# Side-chain replacements in an antibody Fv against MazF

The target was the mRNA interferase MazF from Streptosporangiaceae.

Target sequence: MIQLRTGGVYLYSPKGIDRERLMLVISAPGVVDSRRRFVTGLSVLSASDGDTLTVPITVDGARRYVNTTQPQRLIRDWFLDHHGSLSPRELEAVRAYRRLAEDL

Starting Fv, with heavy chain (HC) and light chain (LC) each numbered sequentially: VH: QVQLVQSGAEVKKPGASVKVSCKASGYTFTYALVHWVRQAPGQGLEWMGRIIVSIGNTKYAPRLQDRVTMTRDTSTSTVYMELSSLRSEDTAVYYCARHDFADDSLYWGQGTTVTVSS VL: DVVMTQSPLSLPVTLGQPASISCKSSQSLLDSDGDTILHWFQQRPGQSPRRLIYKASNRDSGVPDRFSGSGSGTDFTLKISRVEAEDVGVYYCMQDLEYPNTFGQGTRLEIK

Folding the sequences together gives this model.
């Protein structure tokens, strides 16, 4: 069972049969450290699509982009591998963009 | 530059096993997912399974699940596919294909011909 | 398993003319991020497959701009705007949404 951390980037396979994707865990530490089945995550993309609400990050030595506009409900048992963590500045940028996306 | 070099051609009898290797160079070996795909003579492509290199986690095609095993050796940057209880219909070219999570690139090995004949 | 169906299976084309290959899936290939997880591969005679198009419409690195992909849901098309001699080979669509990954039967493109 992989241990999750807020701000961690992980390889994730929906249903255990769907193609693997990189996902950033954004749930608060209390949720992550709990026994809850679900956490909230954001997609980590290899390219920016020009959306002003993507946040650049570094994962595995490569530039990636967090899509802050589409939070997803992720299941703990479907996380496979740890691929790094956001710096505090990167995580705060994601949080700032999340607040902007929510304030419609 | 990423290169995938597969082991050489093999001739096997029915009932035997074959183990094909796929050696990577050029990039960090562990940030990859490796698929195995085969192609029988004159036929299309068949996905056999994949291995997540960093953790060794595997997923196999249901048709082959009882006969296929995929492994890796991170110290030699090599993944392996083993197919047991060979039948004549297993005659094919076997390809490895490496998906790099760093840049979403996909590279193919040169293919390994496996011939199963009695 | 997701069934992928290609047409035509054989495609003779006059050099310099356009070509079009159809691929249909037995279920939608849309993932939860809104991406369509359909890829196109080219296999030249005697060679390994090569990815041309990923996620329905994105050209892979080094692929000429005469190749384009389109479609969504269950219906997809690969187009070659002007066929060249080097385009001879077999073209496959593949779904990568779920395991087992599955390929179409292939379309053999030949110069007539």
């Amino acid at each position: 069972m992989i241990q999750l951390r807020t701000g961690g980037v992980y390889l994730y396979s929906p249903k255990g049969i769907d193609r693997e994707r990189l996902m950033l865990v954004i749930s608060a530490p209390g949720v992550v450290d709990s026994r809850r089945r679900f956490v909230t995550g954001l997609s980590v993309l290899s390219a920016s699509d020009g959306d002003t609400l993507t946040v650049p990050i570094t994962v595995d030595g490569a530039r990636r982009y967090v899509n802050t506009t589409q939070p997803q409900r992720l299941i703990r048992d479907w996380f496979l591998d740890h691929h790094g963590s956001l710096s505090p500045r990167e995580l705060e940028a994601v949080r700032a963009y999340r607040r902007l996306a929510e304030d419609l | 530059q990423v290169q995938l070099v597969q082991s050489g051609a093999e001739v096997k009898k029915p009932g035997a096993s074959v183990k094909v290797s796929c050696k990577a160079s050029g990039y960090t070996f562990t940030y990859a997912l490796v698929h195995w795909v085969r192609q029988a003579p004159g036929q299309g492509l068949e996905w056999m399974g994949r291995i997540i290199v960093s953790i060794g986690n595997t997923k196999y095609a249901p048709r082959l699940q009882d006969r296929v095993t995929m492994t890796r050796d991170t110290s030699t940057s090599t993944v392996y596919m083993e197919l047991s209880s060979l039948r004549s219909e297993d005659t094919a070219v076997y390809y490895c294909a490496r998906h790099d999570f760093a840049d979403d690139s996909l590279y193919w090995g040169q293919g390994t011909t496996v011939t199963v004949s009695s | 398993d997701v069934v992928m169906t290609q047409s035509p299976l054989s495609l003779p084309v006059t050099l310099g003319q356009p070509a079009s290959i159809s691929c249909k899936s037995s279920q939608s290939l849309l993932d939860s991020d809104g991406d369509t997880i359909l890829h196109w591969f080219q296999q030249r005679p005697g060679q390994s497959p090569r990815r041309l198009i990923y996620k329905a419409s994105n050209r892979d690195s080094g692929v000429p701009d005469r190749f384009s992909g389109s479609g969504s849901g269950t219906d997809f098309t690969l187009k070659i705007s002007r066929v060249e001699a080097e385009d001879v080979g077999v073209y496959y669509c593949m779904q990568d949404l779920e395991y087992p990954n599955t390929f179409g039967q292939g379309t053999r493109l030949e110069i007539k």

Nothing was measured experimentally; all structures and binding effects were computational predictions.

## The light chain and MazF's charged loop

The first mutant combined LC Lys55→Glu in CDR-L2 with LC Glu98→Trp in CDR-L3. Both old residues lay near like charges, the lysine close to MazF Arg19 and the glutamate against MazF Asp18. This Fv was predicted to fall far short of the parent sequence in binding. It could not be placed reliably on the target, so no contacts explained the loss, and neither replacement was kept.

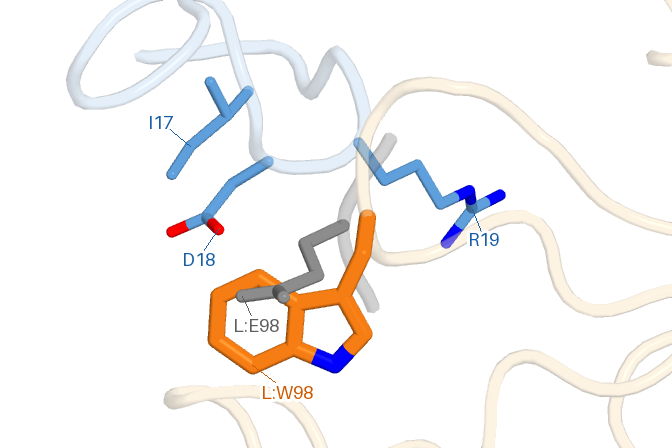
LC Glu98→Trp near MazF Ile17, Asp18 and Arg19, with the old side chain gray, the new one orange and target residues blue. Each close-up shows one of several predicted models, with close polar atoms joined by dashes; the description keeps to bonds found in a majority of the models.

LC Asp31→Glu lengthened a CDR-L1 side chain that formed a salt bridge with MazF Arg21. The replacement was predicted to be roughly neutral for binding. Glutamate kept that bridge, rested against the same arginine and also paired with MazF Arg19. The cost of ordering a more flexible side chain may have offset the extra pairing, and aspartate stayed.

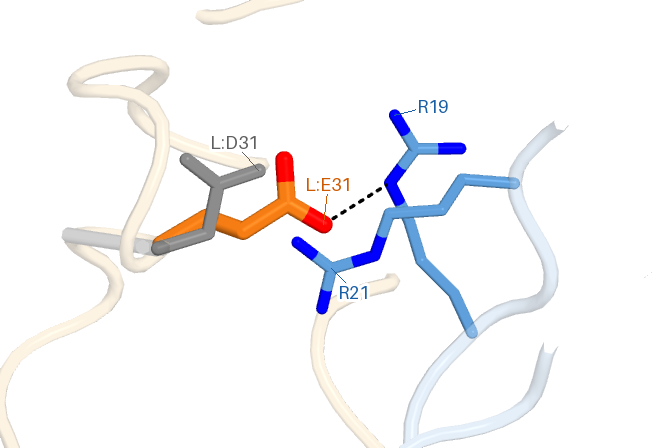
LC Asp31→Glu beside MazF Arg19 and Arg21.

## CDR-H1 opposite MazF Asp60 and Glu20

HC Tyr31→Arg replaced a ring that leaned on MazF Asp60. The computed affinity exceeded that of the parent sequence. Arginine still touched the aspartate, reached MazF His83 and hydrogen-bonded to the backbone of MazF His82, while HC Ile52 gained contact with MazF Glu20. A flexible, positive hydrogen-bond donor plausibly suited this polar patch better than a ring. The mutant became the parent sequence.

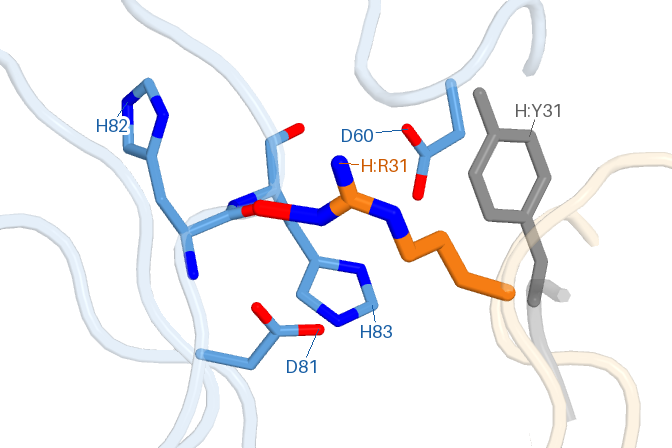
HC Tyr31→Arg with MazF Asp60, Asp81, His82 and His83.

HC Leu33→Ser shortened a side chain that by then only grazed MazF Glu20. Under this replacement, the modelled affinity moved upward. Serine hardly reached the glutamate either, but HC Phe101 now did, and LC Tyr99 shifted its packing from MazF Ile17 to Arg19. LC Lys55 no longer lay near that arginine, although HC Arg31 lost touch with MazF His83. Removing hydrophobic bulk beside a charged residue may have let the neighbors settle. Serine was carried forward.

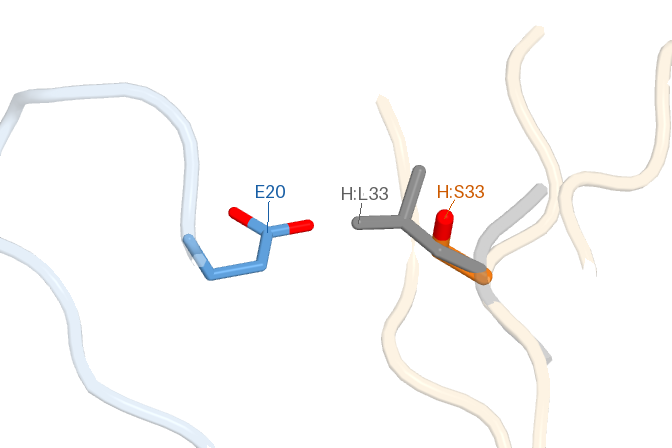
HC Leu33→Ser beside MazF Glu20.

## CDR-L3 opposite MazF Asp18 and Arg19

LC Glu98→Trp was next made alone, removing the negative charge near MazF Asp18. Predicted target engagement was greatly reduced relative to the parent sequence. Tryptophan lay against MazF Ile17, and the surrounding contacts shifted: HC Lys59 traded the backbone of MazF Gly16 for that of Ile17, while LC Asp96 stopped packing against MazF Arg19 and ended up near Asp18. The large ring apparently displaced the target loop, exchanging one repulsion for another. It was not kept.

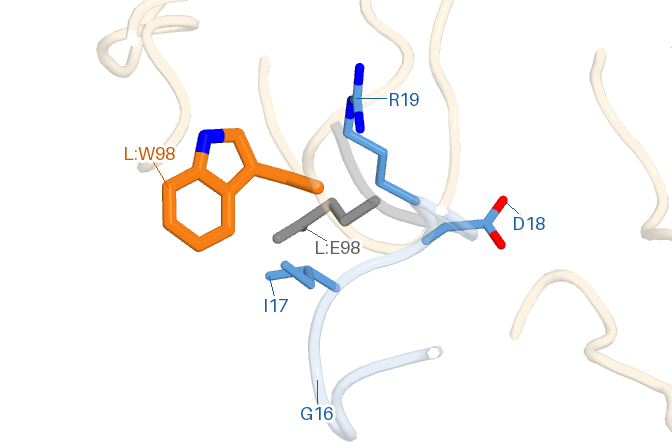
LC Glu98→Trp along MazF Gly16, Ile17, Asp18 and Arg19.

LC Asp96→Met removed a carboxylate that touched MazF Arg19 and formed a salt bridge with it. With this replacement made, binding was expected to be much poorer. Methionine only brushed MazF Asp18, and LC Asp31 lost its bridge to MazF Arg21. New bridges, from LC Asp35 to MazF Arg19 and from HC Arg50 to MazF Asp18, did not compensate. The original charge pair probably helped position the loop, and aspartate was retained.

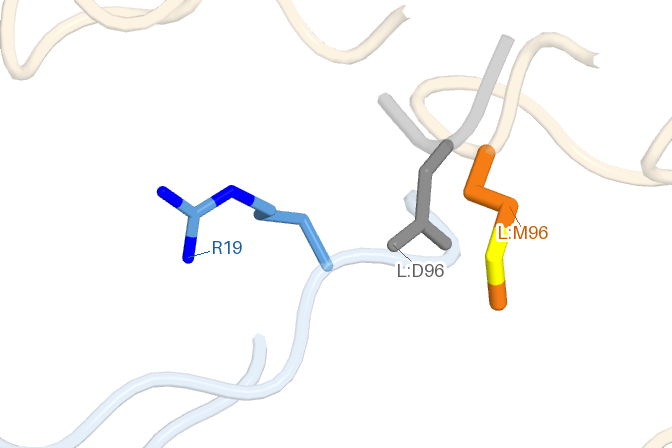
LC Asp96→Met beside MazF Arg19.

## CDR-H3 against the MazF strands

HC Phe101→Pro altered a residue whose ring contacted MazF Leu11, Glu20 and His83 and whose backbone hydrogen-bonded to MazF Arg64. The mutant underperformed the parent sequence in predicted binding and was set aside. Proline kept only the contact with MazF Leu11. Its small ring presumably could not span the patch, and its constrained backbone, which lacks an amide hydrogen, may have cost the hydrogen bond.

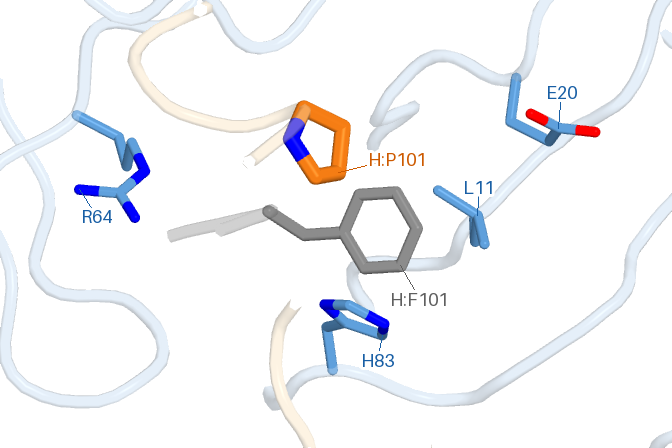
HC Phe101→Pro among MazF Leu11, Glu20, Arg64 and His83.

HC Ala102→Asn changed the next residue, which also hydrogen-bonded to MazF Arg64 through its backbone. The replacement was computed to be about neutral for binding. Asparagine preserved the bond and added a contact with MazF Ala62. A polar amide against a methyl group likely offered little, and alanine remained.

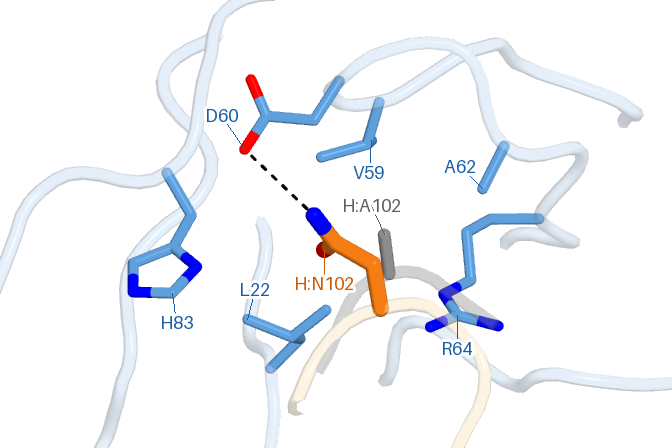
HC Ala102→Asn with nearby MazF residues, including Val59, Ala62 and Arg64.

## CDR-H2 and the neighboring heavy-chain loops

HC Arg50→Thr removed the CDR-H2 salt bridge to MazF Glu20. The predicted affinity trailed that of the parent sequence. Short and uncharged, threonine scarcely reached the glutamate, which probably left that acid less well compensated within the interface. Arginine was kept.

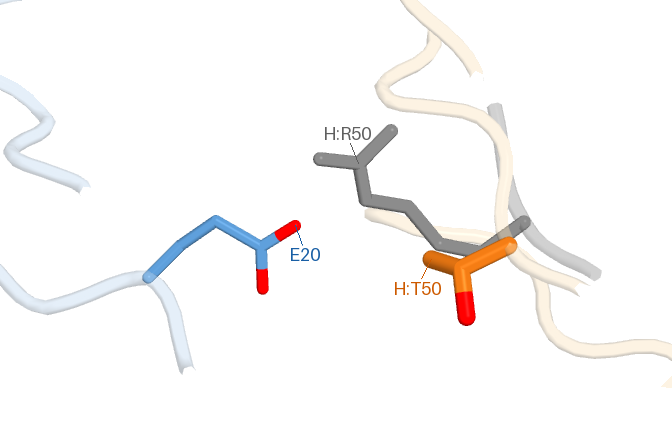
HC Arg50→Thr beside MazF Glu20.

HC Ile55→Phe was paired with HC Asp104→Gln. The isoleucine rested on MazF Leu80 and Asp81, while the CDR-H3 aspartate hydrogen-bonded to MazF Ser46 and formed a salt bridge with MazF Arg64. Under the pair, computed affinity moved sharply downward, and no dependable binding arrangement emerged. Crowding by the ring or loss of the charge could have been responsible, but the two could not be separated. Both were dropped.

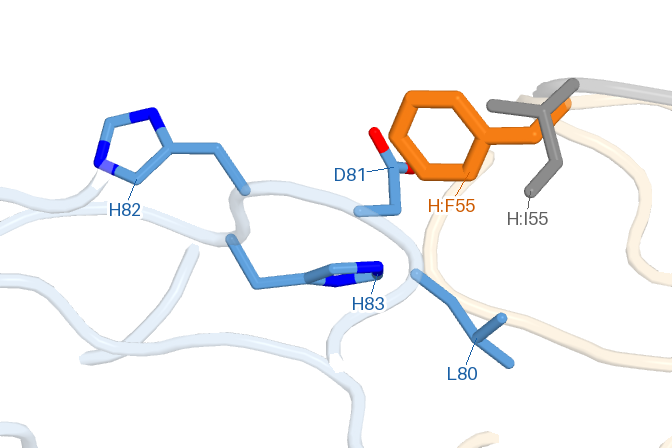
HC Ile55→Phe, overlaid on the pose of the parent sequence, with MazF Leu80, Asp81, His82 and His83.

HC Lys59→Glu reversed the charge of a side chain that hydrogen-bonded to the backbone of MazF Gly16. Modelled engagement fell far below that of the parent sequence, so lysine stayed. The complex was too uncertain for contacts to be read. On chemical grounds, glutamate could not have donated a hydrogen bond to a backbone carbonyl and might have repelled MazF Asp18.

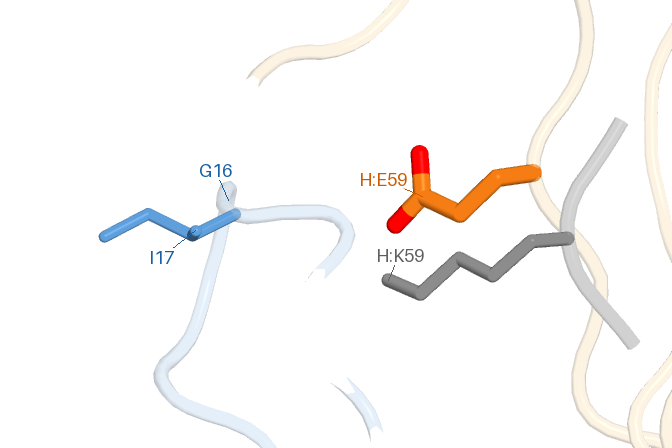
HC Lys59→Glu near MazF Gly16 and Ile17.

HC Ser33→Asn and HC Ala102→Val enlarged two small residues, the first just within reach of MazF Glu20 and the second bonded through its backbone to MazF Arg64. With both made, binding was expected to be poorer. Asparagine hydrogen-bonded to MazF Glu20, and valine kept the backbone bond while touching MazF Val59 and Asp60. However, HC Phe101 lost the contact with MazF Glu20 that had appeared with serine. This fitted a need for space at HC position 33, although valine could also have contributed. Neither was adopted.

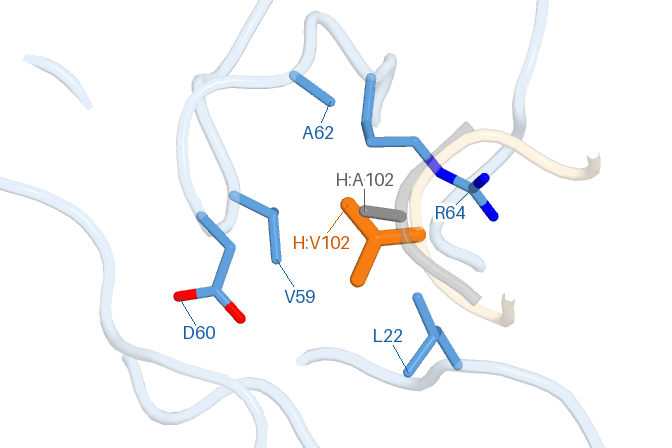
HC Ala102→Val among MazF Leu22, Val59, Asp60, Ala62 and Arg64.

## CDR-L3 opposite MazF Glu20

LC Tyr99→Phe removed a single hydroxyl. The tyrosine lay across MazF Asp18 and Arg19, hydrogen-bonded to MazF Glu20 and shared a main-chain hydrogen bond with MazF Ile17. The mutant underperformed the parent sequence by a wide margin in predicted binding and was discarded. Phenylalanine contacted only MazF Asp18, HC Lys59 again moved from MazF Gly16 to Ile17, and LC Ser32 lost its bond to MazF Arg21. The hydroxyl therefore seemed to help align the whole target loop.

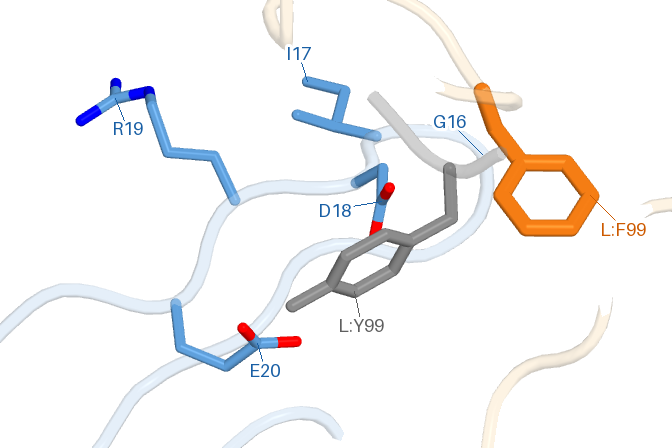
LC Tyr99→Phe along the MazF segment from Gly16 to Glu20.

LC Tyr99→Ser put a hydroxyl on a much shorter side chain, in place of the same ring spanning MazF Asp18 and Arg19. It was predicted to be strongly detrimental to binding. Serine also touched only MazF Asp18, and the bridge from LC Asp31 to MazF Arg21 disappeared. A hydroxyl apparently needed the length of the ring to reach MazF Glu20, and tyrosine stayed.

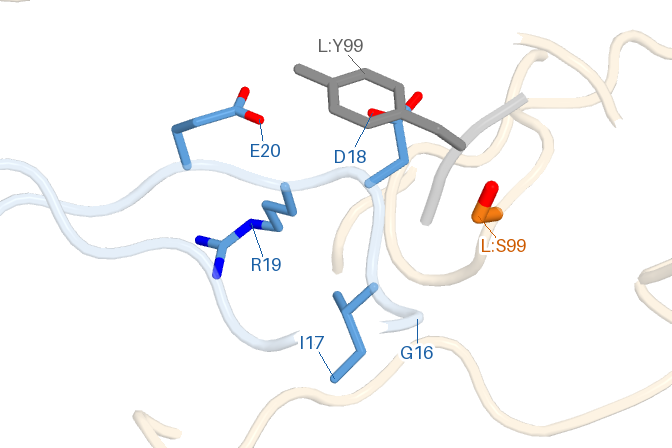
LC Tyr99→Ser along the MazF segment from Gly16 to Glu20.

## CDR-L3 together with the heavy-chain loops

HC Asp103→Thr was combined with LC Glu98→Lys. The aspartate skimmed MazF Ala62 and Arg64, and the glutamate faced the like charge of MazF Asp18. The predicted affinity of this mutant surpassed that of the parent sequence. Lysine formed a salt bridge with MazF Asp18, threonine made only slight contact with MazF Ala62, and HC Asp104 lost its bridge to MazF Arg64. Turning repulsion into attraction was a plausible cause, though neither replacement was tested alone. Both were carried forward.

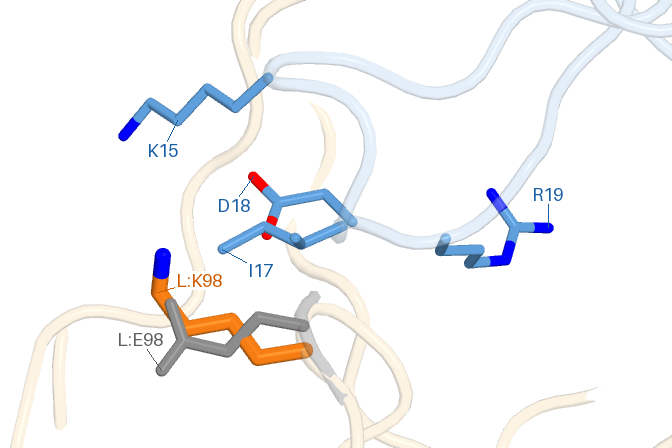
LC Glu98→Lys with MazF Lys15, Ile17, Asp18 and Arg19.

HC Arg31→Thr came with LC Asn101→Leu. At this stage the arginine touched MazF Asp60 and hydrogen-bonded to its backbone, while the asparagine had no consistent target contact. Under these replacements, modelled affinity rose, and both entered the parent sequence. Threonine stayed against MazF Asp60 without the hydrogen bond, and leucine just reached MazF Arg19. These contacts did not explain the gain or show which replacement supplied it.

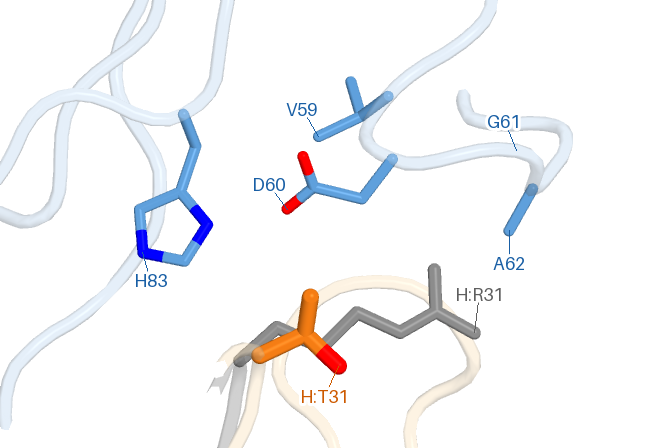
HC Arg31→Thr with MazF Val59, Asp60, Gly61, Ala62 and His83.

LC Tyr99→Gly deleted the side chain that still covered MazF Asp18 and Arg19 and bonded to MazF Glu20. Computed engagement was far lower than for the parent sequence. Glycine made a main-chain hydrogen bond with MazF Gly16, but CDR-H3 lost contacts with MazF Arg19, Glu20 and Val59. As with phenylalanine and serine, losing the link to MazF Glu20 seemed to disturb both antibody chains. Tyrosine was retained.

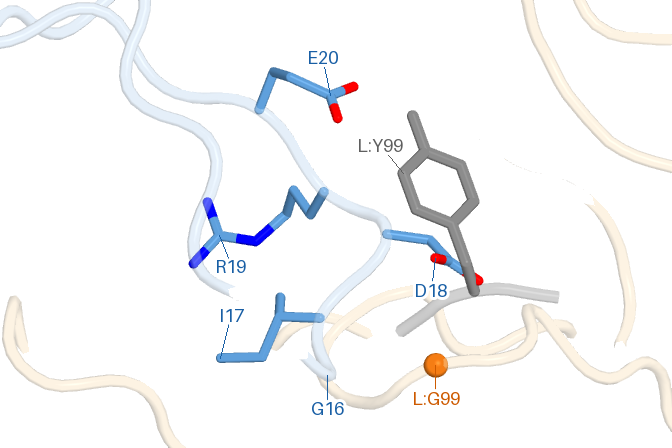
LC Tyr99→Gly along the MazF segment from Gly16 to Glu20.

HC Phe101→Asp and LC Leu97→Glu introduced two acids. The phenylalanine covered MazF Leu11, Glu20 and His83, and the leucine shared a main-chain hydrogen bond with MazF Arg19. With both made, binding was expected to be far poorer. Aspartate formed a salt bridge with MazF Arg64 but gave up the ring's contacts, and the backbone bonds from HC positions 101 and 102 to that arginine vanished. Glutamate kept its main-chain bond but sat near MazF Asp18. Lost packing and added repulsion may both have mattered, and neither replacement was kept.

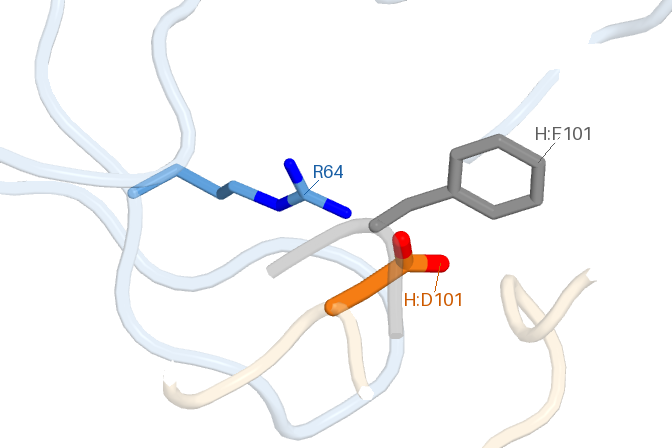
HC Phe101→Asp beside MazF Arg64, with the earlier Fv overlaid on the mutant's pose.

## The interface as a whole

The top-ranked Fv differed from the start by HC Tyr31→Thr, HC Leu33→Ser, HC Asp103→Thr, LC Glu98→Lys and LC Asn101→Leu. It was predicted to bind far better than the starting Fv, and its interface was modelled with confidence.

Top-ranked sequence: VH: QVQLVQSGAEVKKPGASVKVSCKASGYTFTTASVHWVRQAPGQGLEWMGRIIVSIGNTKYAPRLQDRVTMTRDTSTSTVYMELSSLRSEDTAVYYCARHDFATDSLYWGQGTTVTVSS VL: DVVMTQSPLSLPVTLGQPASISCKSSQSLLDSDGDTILHWFQQRPGQSPRRLIYKASNRDSGVPDRFSGSGSGTDFTLKISRVEAEDVGVYYCMQDLKYPLTFGQGTRLEIK

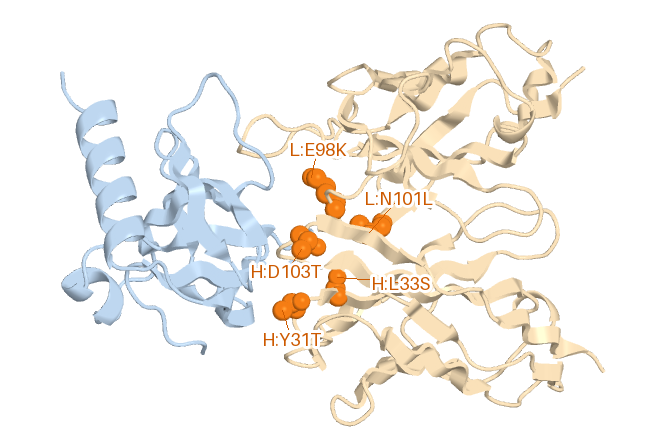
The whole complex, with MazF pale blue, the Fv pale orange and the side chains that differ from the start as orange spheres.

The predictions favored precise polar partners for the MazF stretch from Gly16 to Arg21. MazF Glu20 was best served by the positive charge of HC Arg50 and by LC Tyr99, with both its ring and its hydroxyl. MazF Arg19 paired with LC Asp96, and the backbone of MazF Gly16 with the donor HC Lys59. Opposite MazF Arg21, either aspartate or glutamate served at LC position 31. On the target's strands, the models favored the aromatic HC Phe101 over MazF Leu11 and His83, with CDR-H3 backbone bonds to MazF Arg64.

Around these anchors, the predictions preferred a small residue at HC position 33 and accepted alanine or asparagine at HC position 102. Arginine ranked above tyrosine at HC position 31. Threonine there and lysine at LC position 98 were each favored only as part of a pair, and in the final model that lysine lay near the like charge of MazF Lys15 with no steady salt bridge, leaving its role uncertain.

The predictions argued against tryptophan at LC position 98, proline at HC position 101 and an acid at HC position 59. They also argued against stripping MazF Arg19 or Glu20 of their partners, even when new contacts appeared elsewhere.